# A nanobody on the IrrE N-terminal-like domain: a residue-by-residue notebook

## The starting design and how it sits

The target is an IrrE N-terminal-like domain-containing protein from Tissierellia, and the binder is a nanobody of 119 residues. Every structure and every outcome here is computed by a prediction model; nothing has been measured in an assay. Residues are numbered sequentially along each chain, not by an antibody scheme.

Target sequence: MENIKINRIIKTIYKKYGTNPFEICKEKDILLQFIDMPFTLKGYTTTKYRTKIIFLNSKNTEFENEFTCLHELGHIFLKHQDNILFNQTCTLHNNIKEETEANFFATSMILKNMIYPHLLN

Starting binder sequence: QVQLVESGGGLVQPGGSLRLSCAASGFTFNNYNMYWVRQAPGKGPEWLSHMYGGIDYKKYTDSVKGRFTISRDNAKNTLYLQMNSLKPDDTAVYYCVARKLFQPGIYYWGQGTQVTVSS

A model of the two together, with the target as the first chain:
Amino acid sequence: MENIKINRIIKTIYKKYGTNPFEICKEKDILLQFIDMPFTLKGYTTTKYRTKIIFLNSKNTEFENEFTCLHELGHIFLKHQDNILFNQTCTLHNNIKEETEANFFATSMILKNMIYPHLLN
Amino acid sequence: QVQLVESGGGLVQPGGSLRLSCAASGFTFNNYNMYWVRQAPGKGPEWLSHMYGGIDYKKYTDSVKGRFTISRDNAKNTLYLQMNSLKPDDTAVYYCVARKLFQPGIYYWGQGTQVTVSS
């Protein structure tokens, strides 16, 4: 997906729901659960009973949870494959383009939160 | 401006209970992670518990787990700490602390409220 198209999606999500990933999950009926994983794995998304579920590693730091939740939301909003494990050190399932796009989504949402909370639009 | 004002401290006997409140203003409450931190005389700060903004997920340090309960009321912009089964070792100044999402290392502190547990 081109960065211009991703930016349009980000702007739409930001304007409608804001940048707080936990509030976005609540507004979109995405379940968020904390489970133990090996420490190198940060989270993943799956679908169960038509519900998207984001799993976050209970060992994550607070910032890692915030970033990883945005990264997984990137997969959801950009319509990427489910069940791809997010690992900060390497990509476990060789879909580098989708992981790069999810990271771009996450970092772009963080930048909008940091730069534009009172100046945007 | 971020402002945090704690209240509800006081003198209580061992085994007693207290509920601390932290009134927050000057920011969008759901965009901040909220914490309770205590500092006993002559000791370093102990980070007791926290909640993320926008989700009902709570973490506790082992020394208070099962006795203390963190909660928040987003309509009132207020953080709470219910403290049960209090011990003399719980004697400390208790601080409400806030951190904006995505900004690690930047913490805003209240002035603190004294809790004293003694006979």

The modelled site on the target combines acidic and greasy surface. Glu62 and Glu66 lie on a helix, Pro21, Phe22 and Glu23 on another helical stretch, and Leu32 and Phe34 on strands.

All three binder loops take part. In CDR1, Asn30 hydrogen-bonds to the target's Asn20 through its backbone and also to Glu23, Asn33 bonds to Glu66, and Tyr35 bonds to Glu62. In CDR2, His50 and Tyr52 lie against Glu62, while Ile55 and Tyr57 cover Phe34. In CDR3, Arg99 forms a salt bridge with Glu66, Leu101 touches Asn20 and Glu66, Phe102 fills a pocket lined by Pro21, Leu70, Ile110 and Asn113, and Pro104 rests on Phe63. This is the first working design.

## CDR3: positions 99 and 102

The first variant, Phe102Gly, ranks worse than the working design, which stays as it is. Phe102 sits among the target's Pro21, Glu66, Leu70, Ile110 and Asn113, with a backbone hydrogen bond to Glu66. Glycine has no side chain to occupy that pocket, which probably explains the loss, though the model offers no dependable pose for the variant.

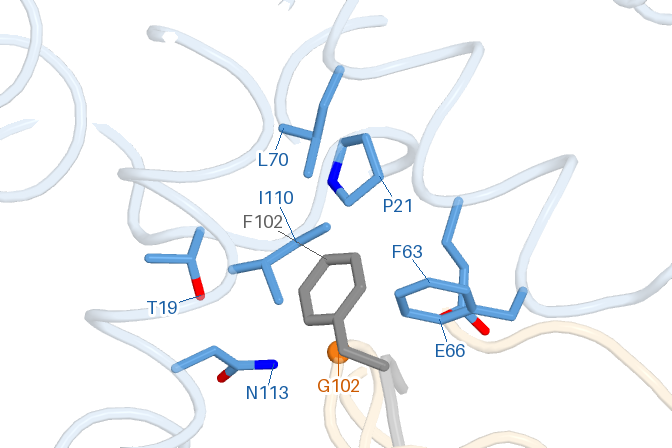
Close-up of Phe102Gly, with the old side chain gray, the new one orange and target residues, including Glu66, Leu70 and Ile110, blue. Only one of the repeated predictions is pictured each time, with dashes for its possible hydrogen bonds; the text follows the consensus of the predictions, so the two can differ.

Next comes Lys59His/Arg99Ile, which ranks far worse; the working design is kept. Lys59 has only a light contact with the target's Ser58, whereas Arg99 pairs with Glu66. Isoleucine carries no charge to answer that glutamate, a likely contributor, but the two mutations are not separated here and the predicted pose is unreliable.

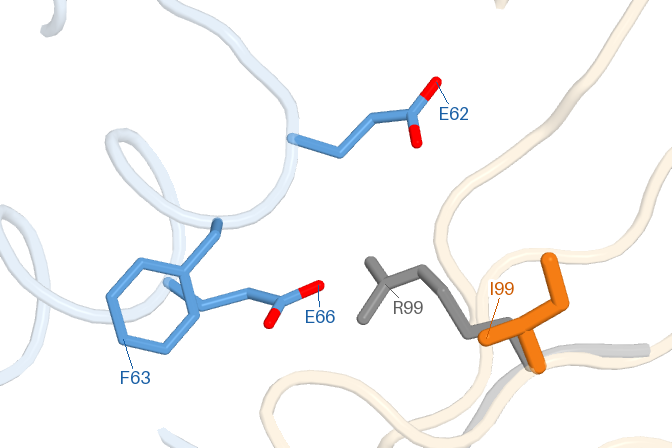
Close-up of Arg99Ile laid onto the earlier design's pose, with the target's Glu62, Phe63 and Glu66.

The variant Arg99Leu tests position 99 alone, and it too is predicted to bind far worse, so nothing is carried forward. Leucine, like isoleucine, cannot form the salt bridge with the target's Glu66. The inference is that an uncharged side chain leaves this acidic patch unanswered, although no trustworthy pose shows what replaces the contact.

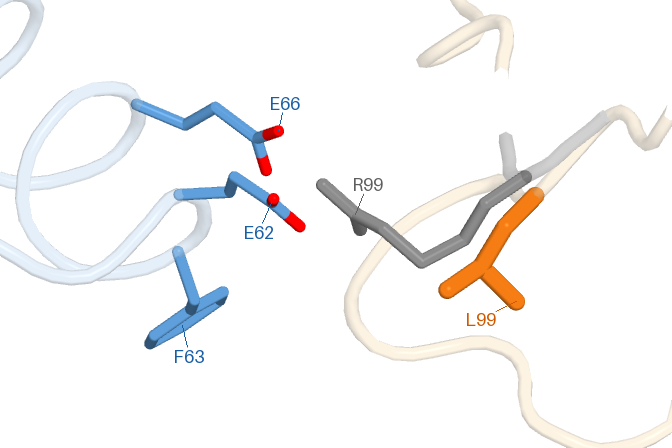
Close-up of Arg99Leu laid onto the earlier design's pose, with the target's Glu62, Phe63 and Glu66.

## CDR2 glycines and the CDR1 loop

In the variant Gly53Trp/Gly54Lys, two small residues become large ones. It ranks worse, and the working design stands. Both glycines lie close to the target's Asn20 and Phe22, and Gly54 also comes near Glu23 and Lys26. Added bulk may be hard to fit there, but the pose is too uncertain to show it, and neither mutation can be blamed singly.

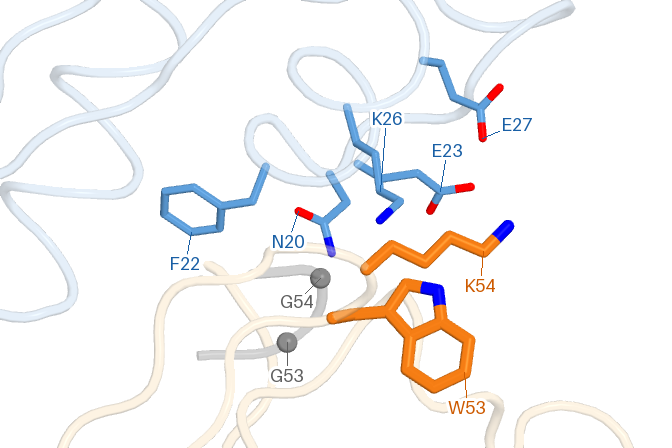
Close-up of Gly53Trp and Gly54Lys, with the target's Asn20, Phe22, Glu23 and Lys26 among the residues drawn.

Asn30Gln/Tyr35Phe is predicted to weaken binding, and the working design is unchanged. Asn30 bonds to the target's Asn20 and Glu23, and Tyr35 bonds to Glu62 while lying against it. Phenylalanine lacks the hydroxyl that tyrosine can use for a hydrogen bond, which may account for part of the drop; the share due to Gln30 is unknown, and the model is unsure of the pose.

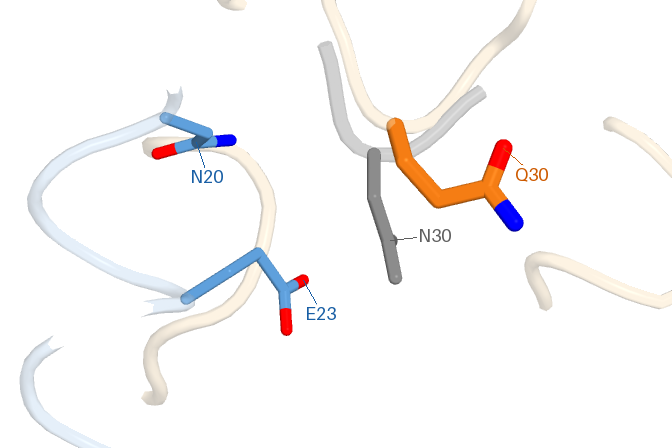
Close-up of Asn30Gln, with the target's Asn20 and Glu23.

The variant Asn30His/Asn31Thr ranks level with the working design, so it is not carried forward. His30 keeps the hydrogen bond to the target's Glu23 but gives up the backbone bond to Asn20. Thr31, like Asn31, makes only slight contact. Elsewhere, Gly53 gains a backbone hydrogen bond to Asn20 and Leu101 reaches Pro21, while Ile55 lets go of Phe34. These gains and losses appear to offset one another.

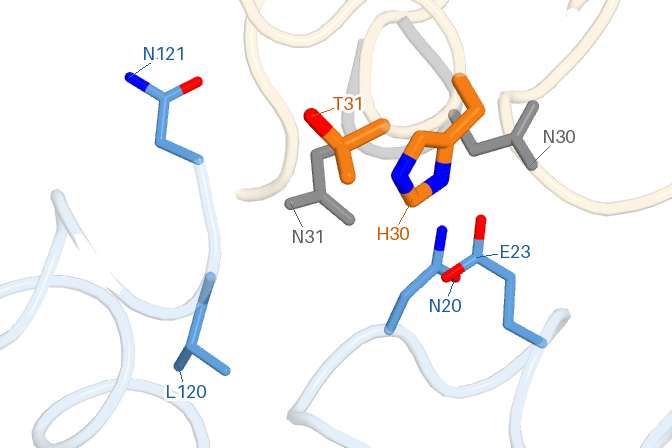
Close-up of Asn30His and Asn31Thr, with the target's Asn20, Glu23, Leu120 and Asn121.

Gly53Arg/Arg99Lys ranks worse, and the working design remains. Lysine at 99 keeps the positive charge facing the target's Glu66, so charge loss cannot be the explanation. Bulk at position 53, beside Asn20 and Phe22, is one possibility and the change from arginine to lysine another. Without a dependable pose, the contacts do not decide between them.

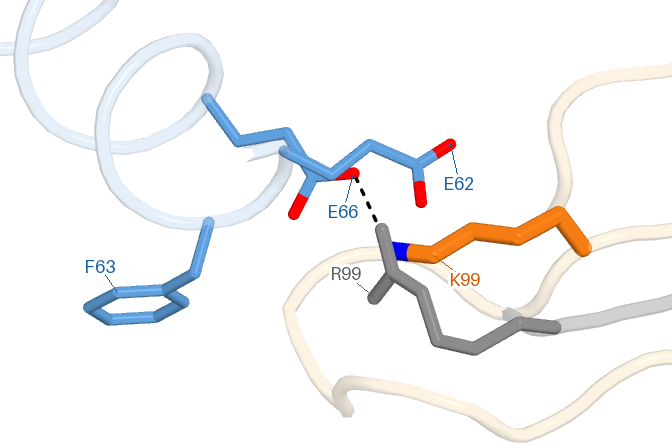
Close-up of Arg99Lys, with the target's Glu62, Phe63 and Glu66.

## CDR3: position 101

Leu101Met ranks better than the working design and replaces it. Leu101 touches the target's Asn20 and Glu66; Met101 keeps both and adds Pro21 and Phe22. Gly53 also gains a backbone hydrogen bond to Asn20. Methionine's longer, flexible and still nonpolar side chain plausibly suits the greasy surface it now covers.

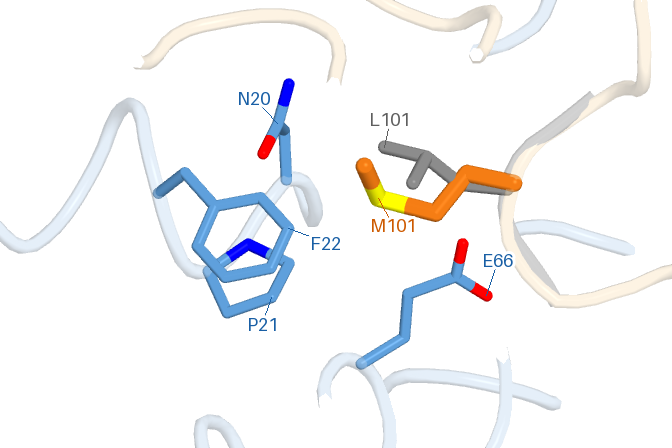
Close-up of Leu101Met, with the target's Asn20, Pro21, Phe22 and Glu66.

Met101Glu, at the same position, is predicted to bind far worse, so Met101 stays. The methionine lies against Pro21, Phe22 and Glu66 of the target. A glutamate would bring negative charge next to Glu66 and a polar group to the nonpolar pair, a likely reason for the large drop, even though the model finds no reliable pose.

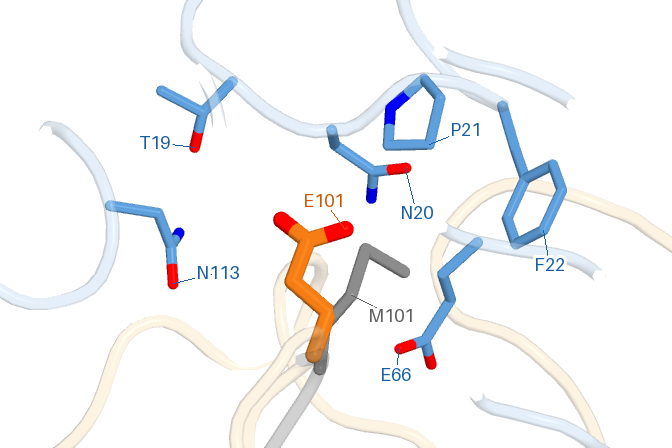
Close-up of Met101Glu, with target residues including Asn20, Pro21, Phe22 and Glu66.

The variant Phe27Thr/Met101Tyr ranks worse, and the working design holds. Phe27 only grazes the target's Asn121, while Met101 makes the broader contact with Asn20, Pro21, Phe22 and Glu66. Tyrosine is bulkier and more rigid than methionine and may fit less well, but Phe27Thr could also contribute, and the pose is uncertain.

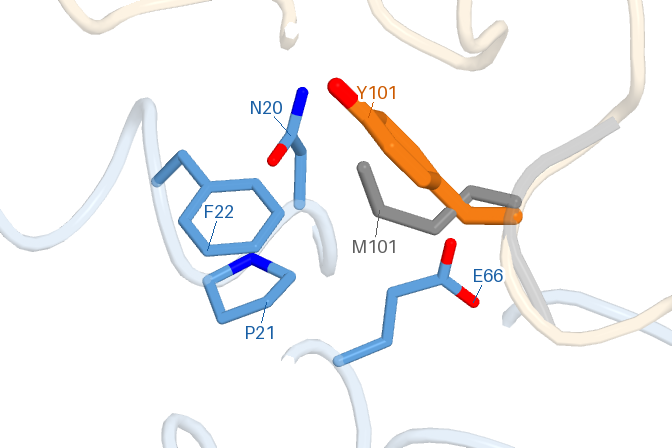
Close-up of Met101Tyr, with the target's Asn20, Pro21, Phe22 and Glu66.

## The CDR3 pocket and the far side of CDR2

Lys59Arg/Phe102Leu is predicted to strengthen binding and becomes the working design. Arg59 now hydrogen-bonds to the backbone of the target's Ser58. Leu102 still fills the pocket beside Leu70, Ile110 and Asn113 and keeps its backbone bond to Glu66, trading Pro21 for Thr19. Met101 gains a backbone bond to Asn113 but leaves Pro21. Leucine remains nonpolar enough for the pocket, yet the two mutations share the credit unresolved.

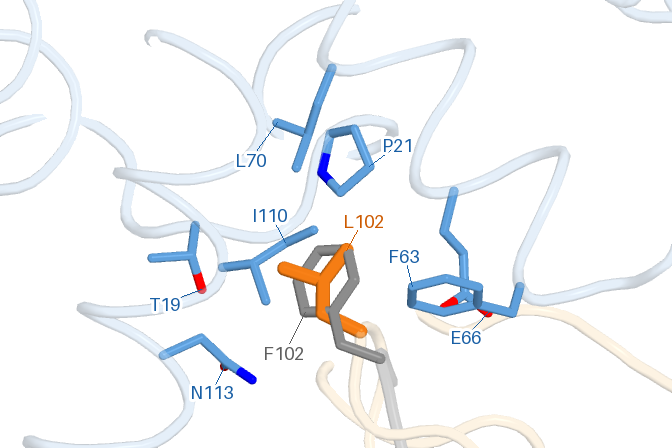
Close-up of Phe102Leu, with target residues including Thr19, Pro21, Glu66, Leu70 and Ile110.

Asn31Arg/Tyr57Asp ranks far worse, leaving the working design in place. Asn31 lies near the target's Asn20, and Tyr57 covers Phe34. Aspartate swaps an aromatic ring for a small charged group against a phenylalanine, a poor match that may explain much of the loss. Arg31 is not ruled out, and the pose is not dependable.

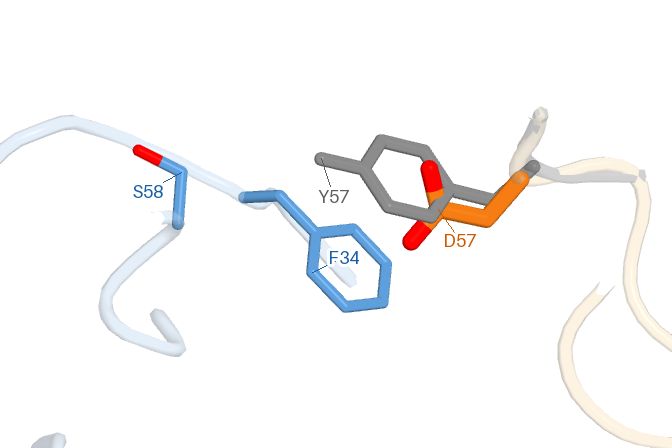
Close-up of Tyr57Asp laid onto the earlier design's pose, with the target's Phe34 and Ser58.

Leu102Val ranks worse, so Leu102 is retained. Val102 keeps the backbone bond to the target's Glu66 and its contacts with Leu70 and Asn113, but it loses Ile110 and exchanges Thr19 for Pro21. Arg99 gains contact with Phe63, and Lys100 a hydrogen bond to Asn113, without making up the difference. The shorter side chain probably fills the pocket less completely.

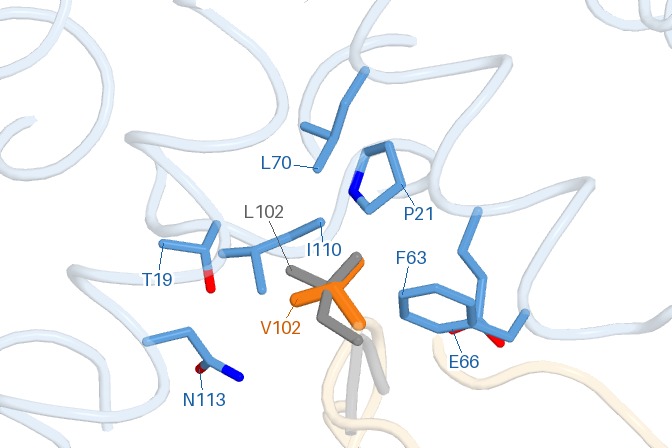
Close-up of Leu102Val, with target residues including Thr19, Pro21, Glu66, Leu70 and Ile110.

## CDR2 position 54 and its neighbours

Asn30His/Gly54Leu ranks better and becomes the working design. Leu54 now lies against the target's Phe22 and Glu23, where glycine offered little. His30 makes only light contact with Asn20 and Glu23, so the hydrogen bonds of Asn30 are gone. Asn31 gains a bond to Asn20, and Asn33 and Tyr35 gain bonds to Glu62; Tyr52 loses Phe34 and its bond to Asn65, and Gly53 its bond to Asn20. New nonpolar contact with Phe22 is a plausible benefit, but the mutations came together.

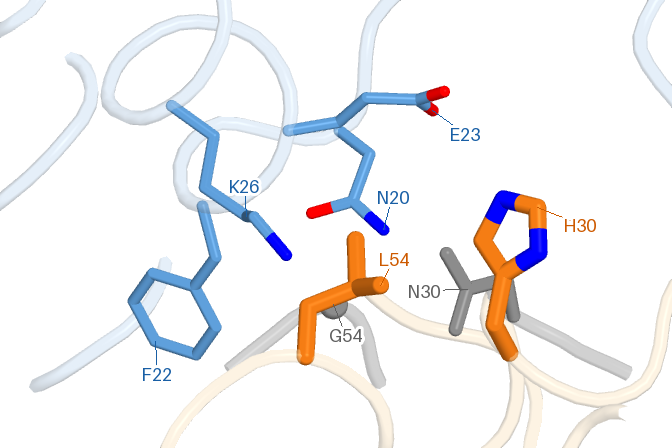
Close-up of Asn30His and Gly54Leu, with the target's Asn20, Phe22, Glu23 and Lys26.

Arg59Asn/Arg99Phe is predicted to bind far worse, and the working design is kept. Arg59 now has only marginal contact with the target's Ser58, while Arg99 forms salt bridges with both Glu62 and Glu66. Phenylalanine cannot supply that charge, which is the likelier cause, though Asn59 is also present and the pose is unreliable.

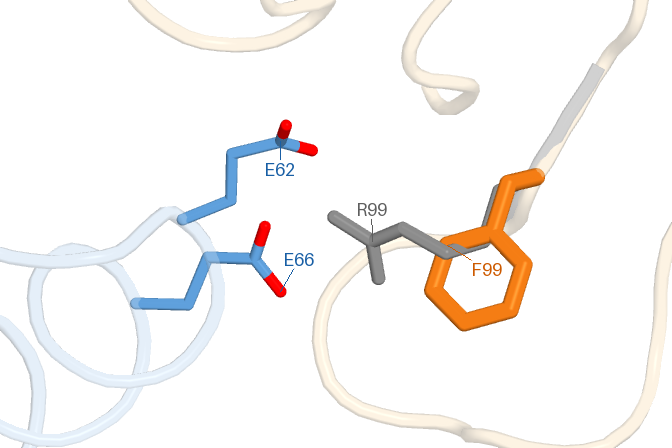
Close-up of Arg99Phe laid onto the earlier design's pose, with the target's Glu62 and Glu66.

Leu54Gln ranks worse, so Leu54 stays. Gln54 still touches the target's Glu23 but no longer Phe22. Tyr52 regains a bond to Asn65 but loses one to Glu66, Asn33 loses its bond to Glu62, and Arg99 its salt bridge there. A polar side chain seems less suited to Phe22 than leucine is.

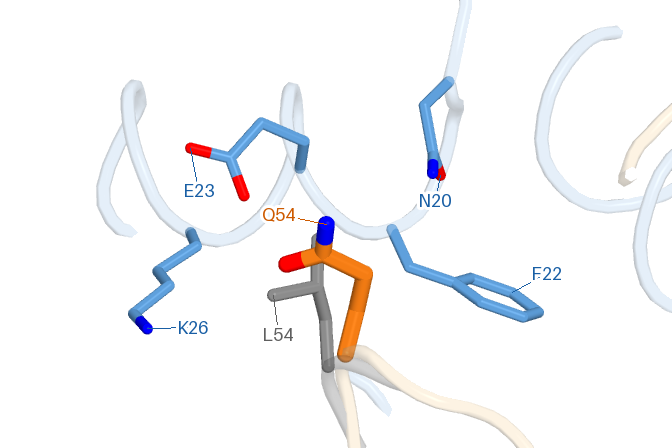
Close-up of Leu54Gln, with the target's Asn20, Phe22, Glu23 and Lys26.

## The final complex

The overall best is the working design carrying Asn30His, Gly54Leu, Lys59Arg, Leu101Met and Phe102Leu. It ranks far better than the starting design, with a confidently predicted interface.

Final binder sequence: QVQLVESGGGLVQPGGSLRLSCAASGFTFHNYNMYWVRQAPGKGPEWLSHMYGLIDYKRYTDSVKGRFTISRDNAKNTLYLQMNSLKPDDTAVYYCVARKMLQPGIYYWGQGTQVTVSS

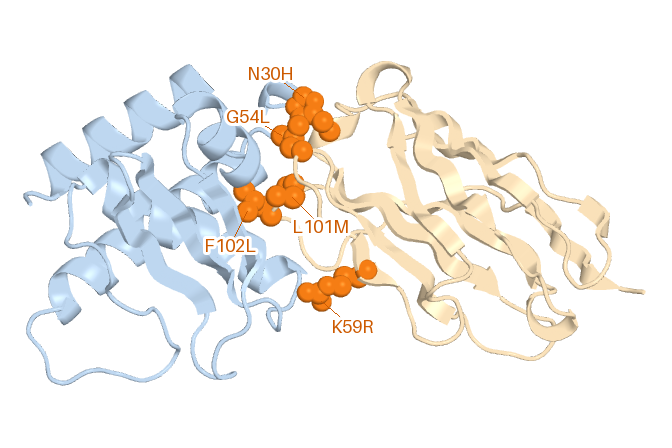
The whole final complex, target pale blue and binder pale orange, with the side chains that differ from the start as orange spheres.

## What this target wants from a binder

The predictions favor a positive charge at position 99, facing the target's Glu62 and Glu66. Every uncharged replacement ranks far worse, and leucine does so alone. Lysine remains unresolved because it was tried only alongside Gly53Arg.

Position 101 favors a flexible, nonpolar side chain over Pro21 and Phe22: methionine ranks above leucine, and glutamate is to be avoided. Position 102 needs a nonpolar side chain that fills the pocket near Leu70 and Ile110. Leucine ranks above valine, and glycine ranks below phenylalanine, but leucine's advantage over phenylalanine is tied to Lys59Arg.

At position 54, leucine against Phe22 is favored over glutamine; its gain over glycine came with Asn30His. Histidine at 30 appears tolerated rather than clearly helpful. Keeping Tyr35 near Glu62 and Tyr57 on Phe34 is the cautious choice, since their replacements ranked worse only in combination with other changes. In short, the predictions favor positive charge toward the glutamates, nonpolar side chains on the greasy patches, and no acidic group beside Glu66.